A tyrosine on a strand of the fungal translationally-controlled tumor protein homolog lay where the starting nanobody's CDR1 and CDR3 loops met, with acidic residues nearby. All structures and binding effects described here were predicted by computation, and none was measured.

Target sequence: MLIYKDILTGDEIISDSYNLKEIDGVVYEADCTKITVGGESFDTGANASAEEQEEGAEDSAETKIDVVYSFRLNETGFDKKGYLTYLKGYMKAVKDGLKKKGADEATIKDFETKASGYAKKIISNFKDYEFFTGESMNPDGMIVLLNYREDGVTPYVTVWKHGLEEMKV

Starting nanobody: QVQLQESGGGLVQAGGSLRLSCAASGNTSILNRMGWYRQAPGKEREFVAAISESGKTHYADSVKGRFTISRDNAKNTVYLQMNSLKPEDTAVYYCASGALRYWGQGTQVTVSS

Modelled complex:
Amino acid sequence: MLIYKDILTGDEIISDSYNLKEIDGVVYEADCTKITVGGESFDTGANASAEEQEEGAEDSAETKIDVVYSFRLNETGFDKKGYLTYLKGYMKAVKDGLKKKGADEATIKDFETKASGYAKKIISNFKDYEFFTGESMNPDGMIVLLNYREDGVTPYVTVWKHGLEEMKV
Amino acid sequence: QVQLQESGGGLVQAGGSLRLSCAASGNTSILNRMGWYRQAPGKEREFVAAISESGKTHYADSVKGRFTISRDNAKNTVYLQMNSLKPEDTAVYYCASGALRYWGQGTQVTVSS
């Protein structure tokens, strides 16, 4: 199994258990599922232990988005100006990381062009996104985006391809 | 911290109407998309309707044309107008944030024949 980690913070962001679809050469999009945590709908082996206390044995099921729960992503907020300011700094940090790995000027320019194009898409639909930090809550790391597909029910996340590094586990 | 509180549930005859409200309080600046879900006894919780901060709406097929979701961003409140109610609409109705991190306590809707 591959874990994708934030190159800036080391936070675990997502894994290859998700169907990561490369979009515009610059991001991965991954459909998420709604999961039930707690309650009777789970196999009781994990939640039925007497030592697991009350928090793991709630009488009613809670519905959560799987990637947000599994990778302990933390919800945060932005206005449009704040997001653009953040993104400028983030893209510079990712670009610097590419340079350290030996990427040539053509590769760097390609990244910048593709990232700018996708960012316009985010800004055009800004009010439809929800924003998450990794587990560390580091404001300079990757901000994972959550939106819903056109069906209105399928959640999906967007992560920056060049801001991730693979870890085999 | 966000708190969601539903209201407006009750008992109604088939063909009747109810209007549910979901008031959000606390750190509401992180709330963009809001939705309604329902859970009947012995069934899994199911999607009913959702509305984005910009006003874009989505509905489950079972409620299209009968239910209308709306919001008042100044009041941090989301509404569900339920018309032409049927006995199969009987459930506890829950308000939730778009990331499904925050849920209300639920409000009972009972539709008698």
């Amino acid at each position: 199994m591959l874990i994708y980690k934030d190159i800036l913070t080391g936070d675990e962001i997502i894994s290859d258990s998700y169907n990561l679809k490369e979009i515009d050469g610059v991001v991965y999009e991954a459909d998420c599922t709604k999961i039930t945590v707690g309650g009777e709908s789970f196999d009781t082996g994990a939640n039925a232990s007497a030592e697991e206390q009350e928090e793991g044995a709630e009488d009613s099921a809670e519905t959560k988005i799987d990637v947000v729960y599994s990778f302990r992503l933390n919800e945060t907020g932005f206005d449009k100006k704040g997001y653009l300011t953040y993104l400028k700094g983030y893209m510079k940090a990712v670009k610097d990381g590419l340079k350290k790995k030996g990427a040539d000027e053509a590769t760097i320019k390609d990244f910048e062009t593709k990232a700018s194009g996708y960012a316009k898409k985010i800004i055009s639909n800004f009010k439809d996104y929800e924003f998450f930090t990794g587990e560390s809550m580091n404001p300079d790391g990757m901000i994972v985006l959550l939106n819903y597909r056109e069906d209105g029910v399928t959640p999906y996340v967007t992560v920056w391809k060049h801001g991730l590094e693979e870890m085999k586990v | 911290q966000v708190q969601l509180q539903e209201s407006g549930g009750g008992l109604v005859q088939a063909g009747g109407s109810l209007r549910l409200s979901c008031a959000a309080s606390g750190n509401t600046s992180i709330l963009n998309r809001m939705g309604w879900y329902r859970q009947a006894p012995g069934k899994e919780r199911e999607f009913v309707a959702a509305i984005s901060e910009s006003g874009k709406t989505h509905y489950a097929d079972s409620v299209k044309g009968r239910f209308t979701i709306s919001r008042d961003n100044a009041k941090n409140t989301v509404y569900l107008q339920m018309n032409s109610l049927k006995p199969e609409d009987t459930a506890v109705y829950y308000c939730a944030s778009g990331a499904l991190r925050y849920w209300g306590q639920g409000t009972q809707v009972t539709v008698s024949s």

That tyrosine was the target's Y148. Numbering runs sequentially along each chain rather than by an antibody scheme. Each mutant was made from the baseline, meaning the best design up to that point.

## Mutant 1: L100D

L100D was predicted to strongly disfavor complex formation. This CDR3 leucine had rested against the target's K34, T63 and I65, and with aspartate the binder could not be placed reliably. A nearby lysine might seem to invite an acid, but the patch probably offered mainly nonpolar surface, including the lysine's hydrocarbon stem. Leucine stayed.

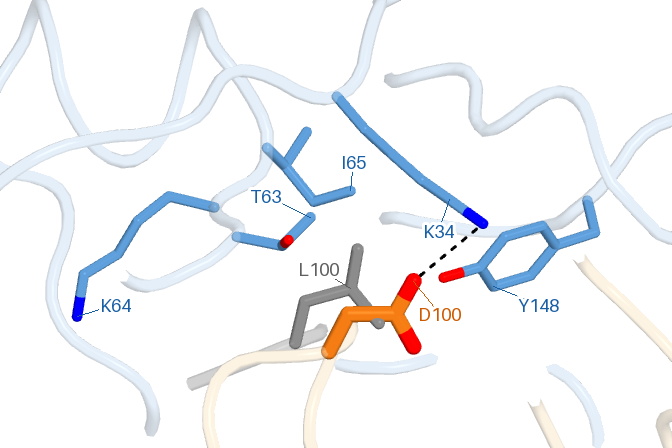
L100D beside target K34, T63 and I65, with the old side chain gray, the new one orange and target residues blue. Only one of the repeated predictions is pictured each time, with dashes for its possible hydrogen bonds; a bond that most other predictions lack is treated as absent in the text.

## Mutant 2: N32S

With N32S, the binder was expected to bind the target about equally well. In CDR1, asparagine had hydrogen-bonded to the backbone of target Y129. Serine bonded to the backbone of target K127 instead and touched E130. One small polar residue apparently stood in for another, and the baseline was unchanged.

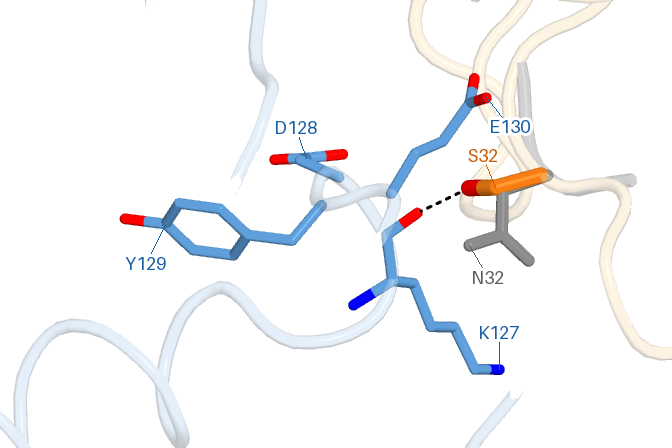
N32S near target K127, Y129 and E130.

## Mutant 3: R33V and K56G

R33V with K56G was computed to be highly unfavorable. R33 in CDR1 had lain against target Y148 and hydrogen-bonded to the backbone of G152, while K56 in CDR2 had formed a salt bridge with target E150. The mutant gave no trustworthy model of the complex and was dropped. Both swaps removed a long, positive side chain from an acidic neighborhood, so either could have been responsible.

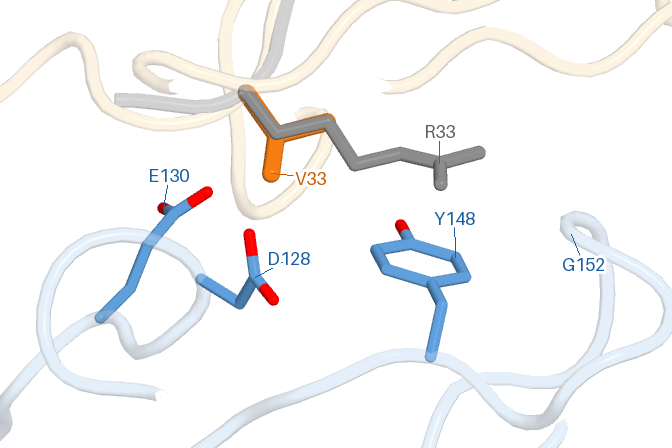
R33V, laid onto the baseline's pose, near target Y148 and G152.

## Mutant 4: R33F and L100R

Upon R33F and L100R, the complex was predicted to form far less readily. No dependable binding arrangement emerged. Phenylalanine could not reproduce arginine's hydrogen bond to target G152, and R100 brought a charge to where leucine had met target K34, T63 and I65. Either swap might explain the loss, and neither was kept.

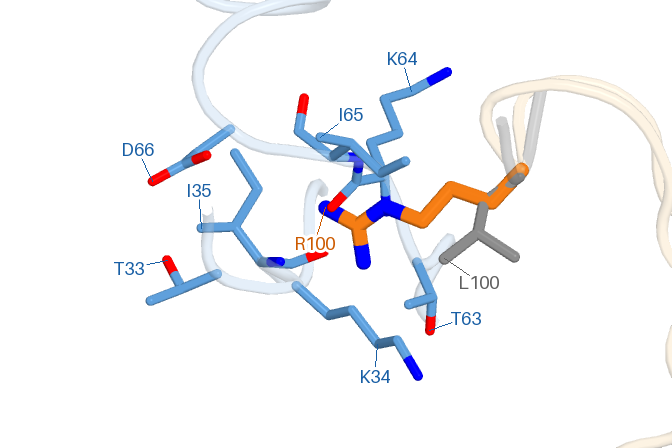
L100R, superimposed on the baseline's pose, beside target K34, T63 and I65.

## Mutant 5: R33Q and S52H

R33Q with S52H was predicted to disfavor complex formation heavily, and the binder's placement became uncertain. Glutamine can donate hydrogen bonds, but it lacks the length and charge that arginine brought to target Y148 and G152. In CDR2, S52 had only grazed target D128, and the effect of the bulkier histidine could not be separated out. The starting design remained the baseline.

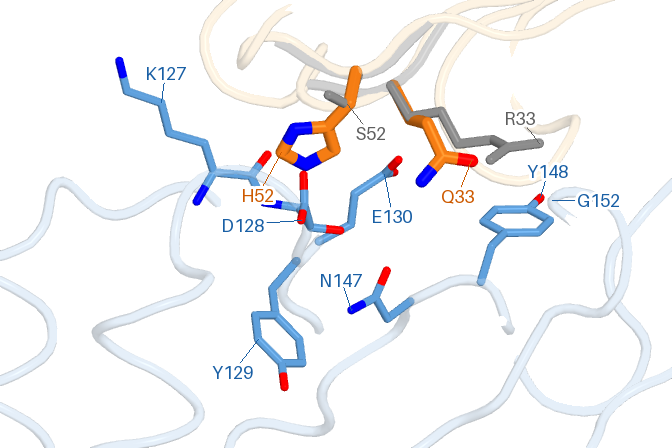
R33Q and S52H, laid onto the baseline's pose, near target D128, Y148 and G152.

## Mutant 6: E53L

With E53L, the binder was expected to bind better. This CDR2 glutamate had hardly reached target K127, despite their opposite charges, whereas leucine settled against it. Binder K56 also gained a salt bridge with target D128. Leucine probably suited the lysine's hydrocarbon stem, and removing an acid may have eased the approach to D128. This mutant became the baseline.

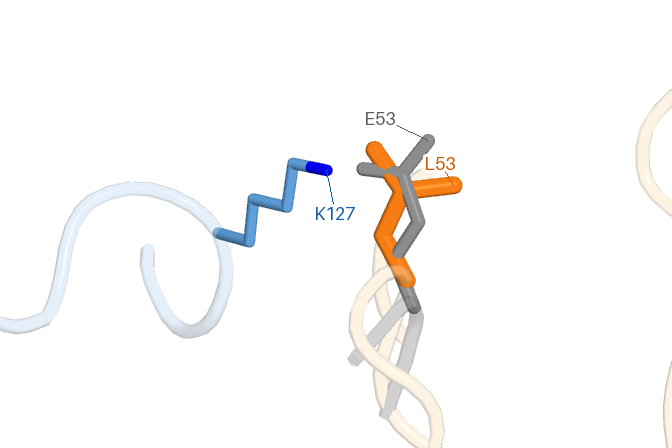
E53L beside target K127.

## Mutant 7: N32R

N32R was computed to be favorable. Arginine kept the hydrogen bond to the backbone of target Y129, added one to that of F126, and lay along K127, E130 and F131. Binder I30 lost its contacts with target E75 and T76. Arginine's reach and its ability to bridge backbone carbonyls, beyond what asparagine or serine offered, plausibly outweighed that loss. The swap was carried forward.

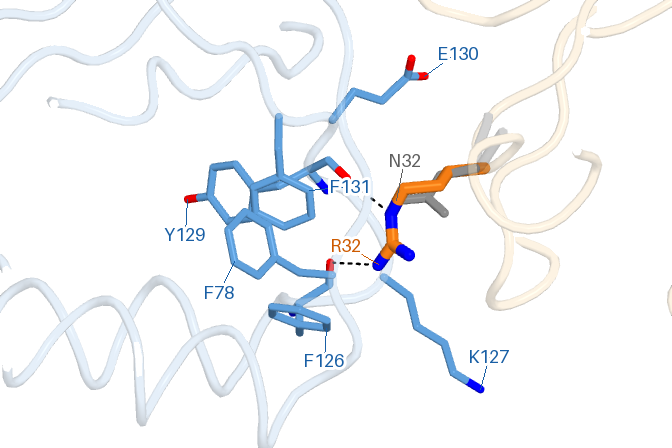
N32R among target F126, K127, Y129, E130 and F131.

## Mutant 8: S52F and H58Q

Upon S52F and H58Q, both in CDR2, the modelled complex formed far more readily. Phenylalanine pressed against target D128, which serine had merely brushed. At binder position 58, the hydrogen bond moved from the backbone of target E150 to that of R149, while contact with G152 persisted. Binder F47, in the framework, also reached target G152, and binder R32 lost touch with target K127.

Fuller packing and a better-placed hydrogen bond may both have helped, but the credit could not be divided. Both swaps entered the baseline.

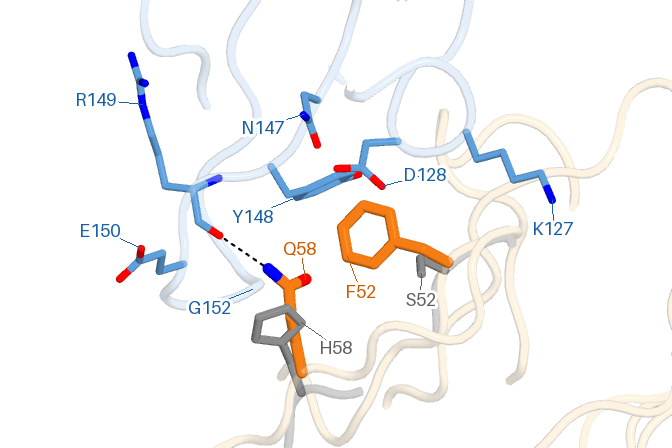
S52F and H58Q near target D128, R149, E150 and G152.

## Mutant 9: Q58Y

Q58Y was predicted to disfavor complex formation sharply. Tyrosine leaned on target D151 and G152 but gave up glutamine's hydrogen bond to the R149 backbone. Binder F47 and S54 lost contact with target G152 and K127, respectively, although binder I30 and R32 recovered earlier contacts. This target loop seemed to prefer a slim hydrogen-bonding partner to a large ring, and Q58 stayed.

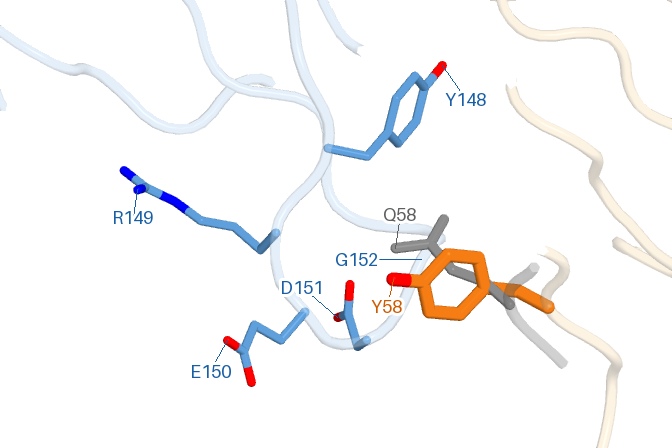
Q58Y beside target R149, D151 and G152.

## Mutant 10: R101E

With R101E, predicted binding was about as good as before. This CDR3 arginine had made only glancing contact with target E75, and glutamate formed a salt bridge with target K64. A new ion pair need not help, perhaps because both charges must shed water to form it. The swap was not adopted.

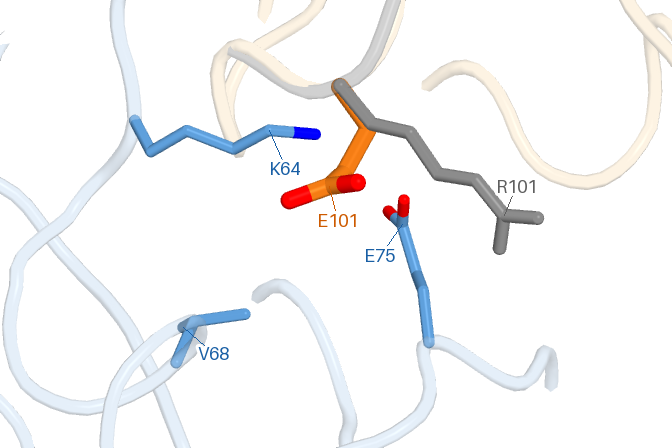
R101E near target K64 and E75.

## Mutant 11: G98F

G98F was computed to be very unfavorable. In CDR3, glycine's backbone had hydrogen-bonded to target Y148. Phenylalanine's backbone bonded to target E130 instead, and the residue nestled against E75, E130 and F132. Other contacts appeared, but binder R32 lost target F131 and binder S54 lost target K127. The ring probably displaced a close backbone fit that added packing could not replace. Glycine was retained.

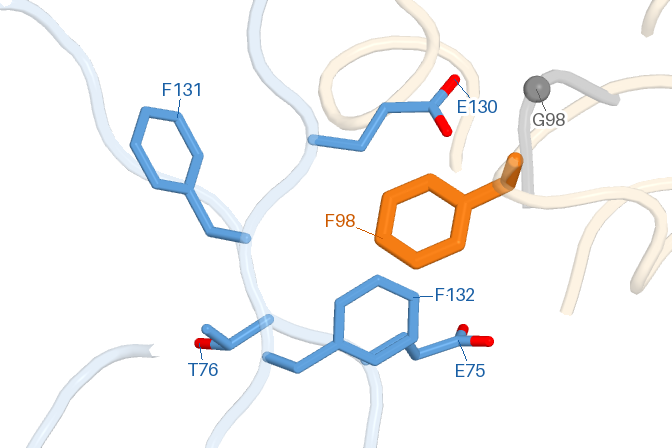
G98F among target E75, E130 and F132.

## Mutant 12: R33A

Upon R33A, the complex was expected to form far less readily. Arginine had spanned the site, bonding through its own backbone to target E130, covering Y148 and hydrogen-bonding to the G152 backbone. With alanine, no credible placement was found. This lone swap pointed to the arginine side chain as an anchor, consistent with the paired mutants that had removed it. R33 stayed.

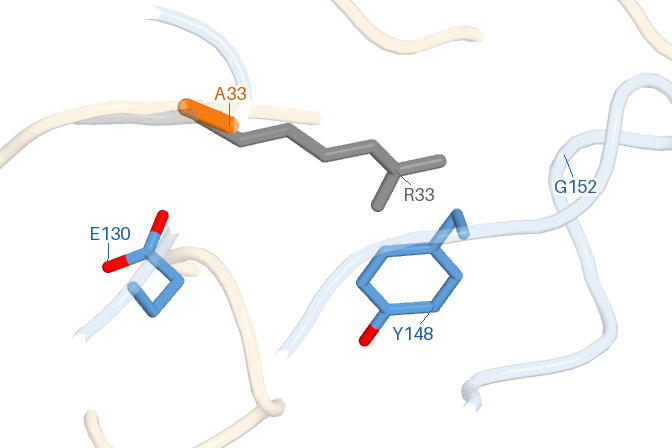
R33A, overlaid on the baseline's pose, near target E130, Y148 and G152.

## Mutant 13: F52N and G98Q

F52N with G98Q was predicted to disfavor complex formation greatly. Asparagine traded the ring's packing against target D128 for a hydrogen bond. Q98 kept the backbone bond to target Y148, added a bond to the L146 backbone, and touched E130, L146 and Y148. However, binder R32 lost target F131, and binder R33 lost its backbone bond to target E130. Lost packing at position 52 or crowding at 98 may have unsettled CDR1. Neither swap was kept.

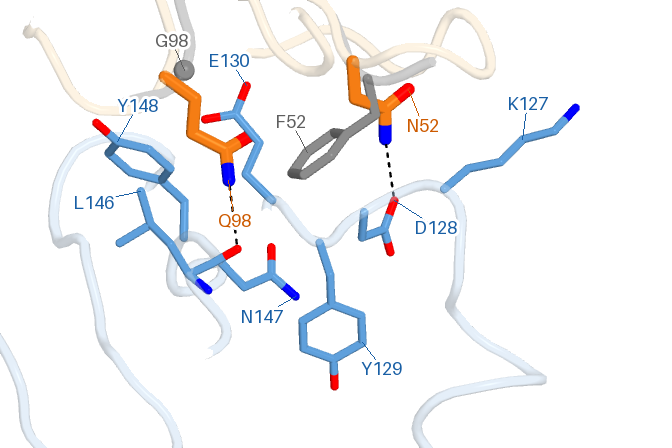
F52N and G98Q near target D128, E130, L146 and Y148.

## Mutant 14: S54E

With S54E, the binder was expected to bind worse. This CDR2 serine had sat against target K127, whereas glutamate put a negative charge close to target D128. Repulsion was the likely cost, and renewed contact between binder R32 and target K127 did not offset it. The baseline stood.

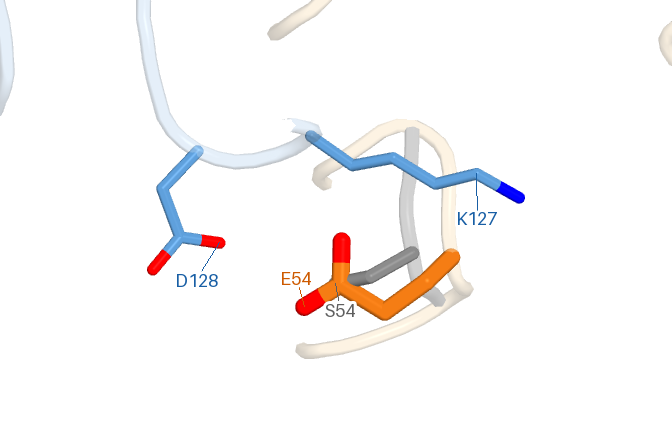
S54E beside target K127 and D128.

## Mutant 15: S54N and G98F

S54N with G98F was computed to be strongly unfavorable. Serine had touched target K127 and glycine had bonded to target Y148, but the mutant's placement was too uncertain to assign contacts. G98F had already been costly alone and could account for the result, leaving the effect of S54N unknown. Both were discarded.

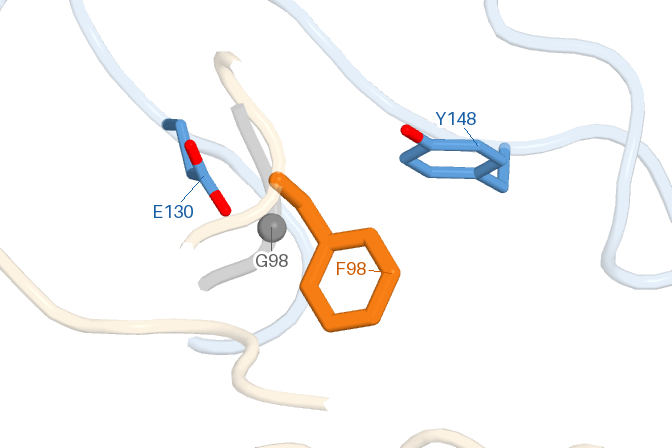
G98F near target E130 and Y148.

## Mutant 16: F52Y

Upon F52Y, the modelled complex formed about as readily. Tyrosine preserved the ring's contact with target D128 and added a hydrogen bond to N147. The ring apparently supplied what mattered, while the new bond may only have replaced one to water. F52 remained.

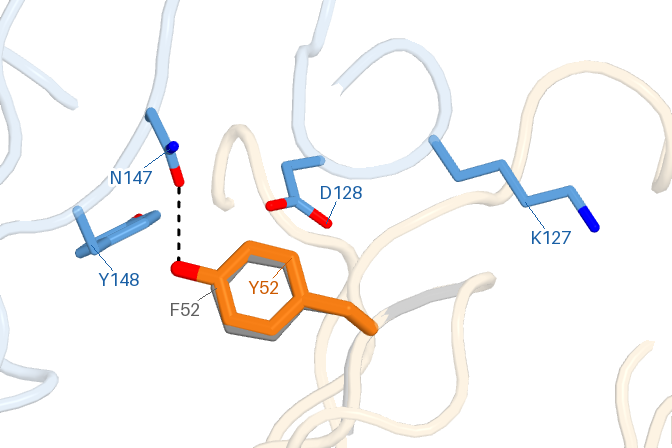
F52Y beside target D128 and N147.

## The resulting design

The best design carried N32R, S52F, E53L and H58Q. It was predicted to bind far better than the start, with a confidently modelled interface.

Final sequence: QVQLQESGGGLVQAGGSLRLSCAASGNTSILRRMGWYRQAPGKEREFVAAIFLSGKTQYADSVKGRFTISRDNAKNTVYLQMNSLKPEDTAVYYCASGALRYWGQGTQVTVSS

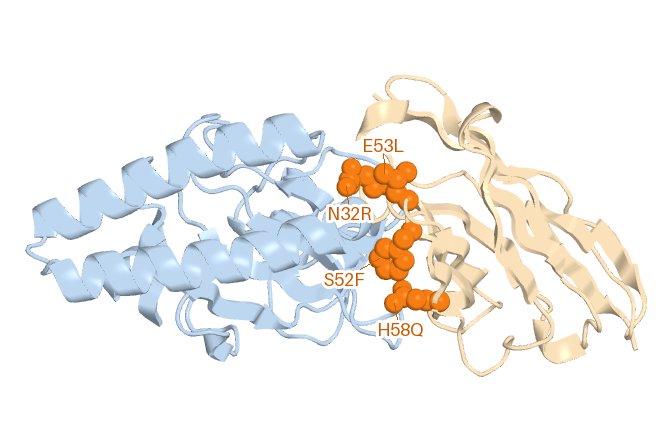
The whole final complex, with the target pale blue, the binder pale orange and the side chains that differ from the start as orange spheres.

## What this target wants

The predictions favored a binder that hydrogen-bonded to the target's backbone. In CDR1, that meant arginine at 32 for target F126 and Y129, and arginine at 33 lying across target Y148 to reach G152. In CDR2, they favored glutamine at 58 for target R149, leucine at 53 against target K127, and phenylalanine or tyrosine at 52 against target D128, although the ring's benefit was never isolated. Binder K56 supplied a countercharge to D128.

In CDR3, they favored glycine at 98 beside target Y148 and leucine at 100 against target K34 and I65. Binder F47, A99 and W103 completed the interface but were never varied.

The predictions argued against replacing R33, placing an acid at binder position 54 or 100, or putting tyrosine at 58 or a bulky side chain at 98, even where such swaps created new contacts.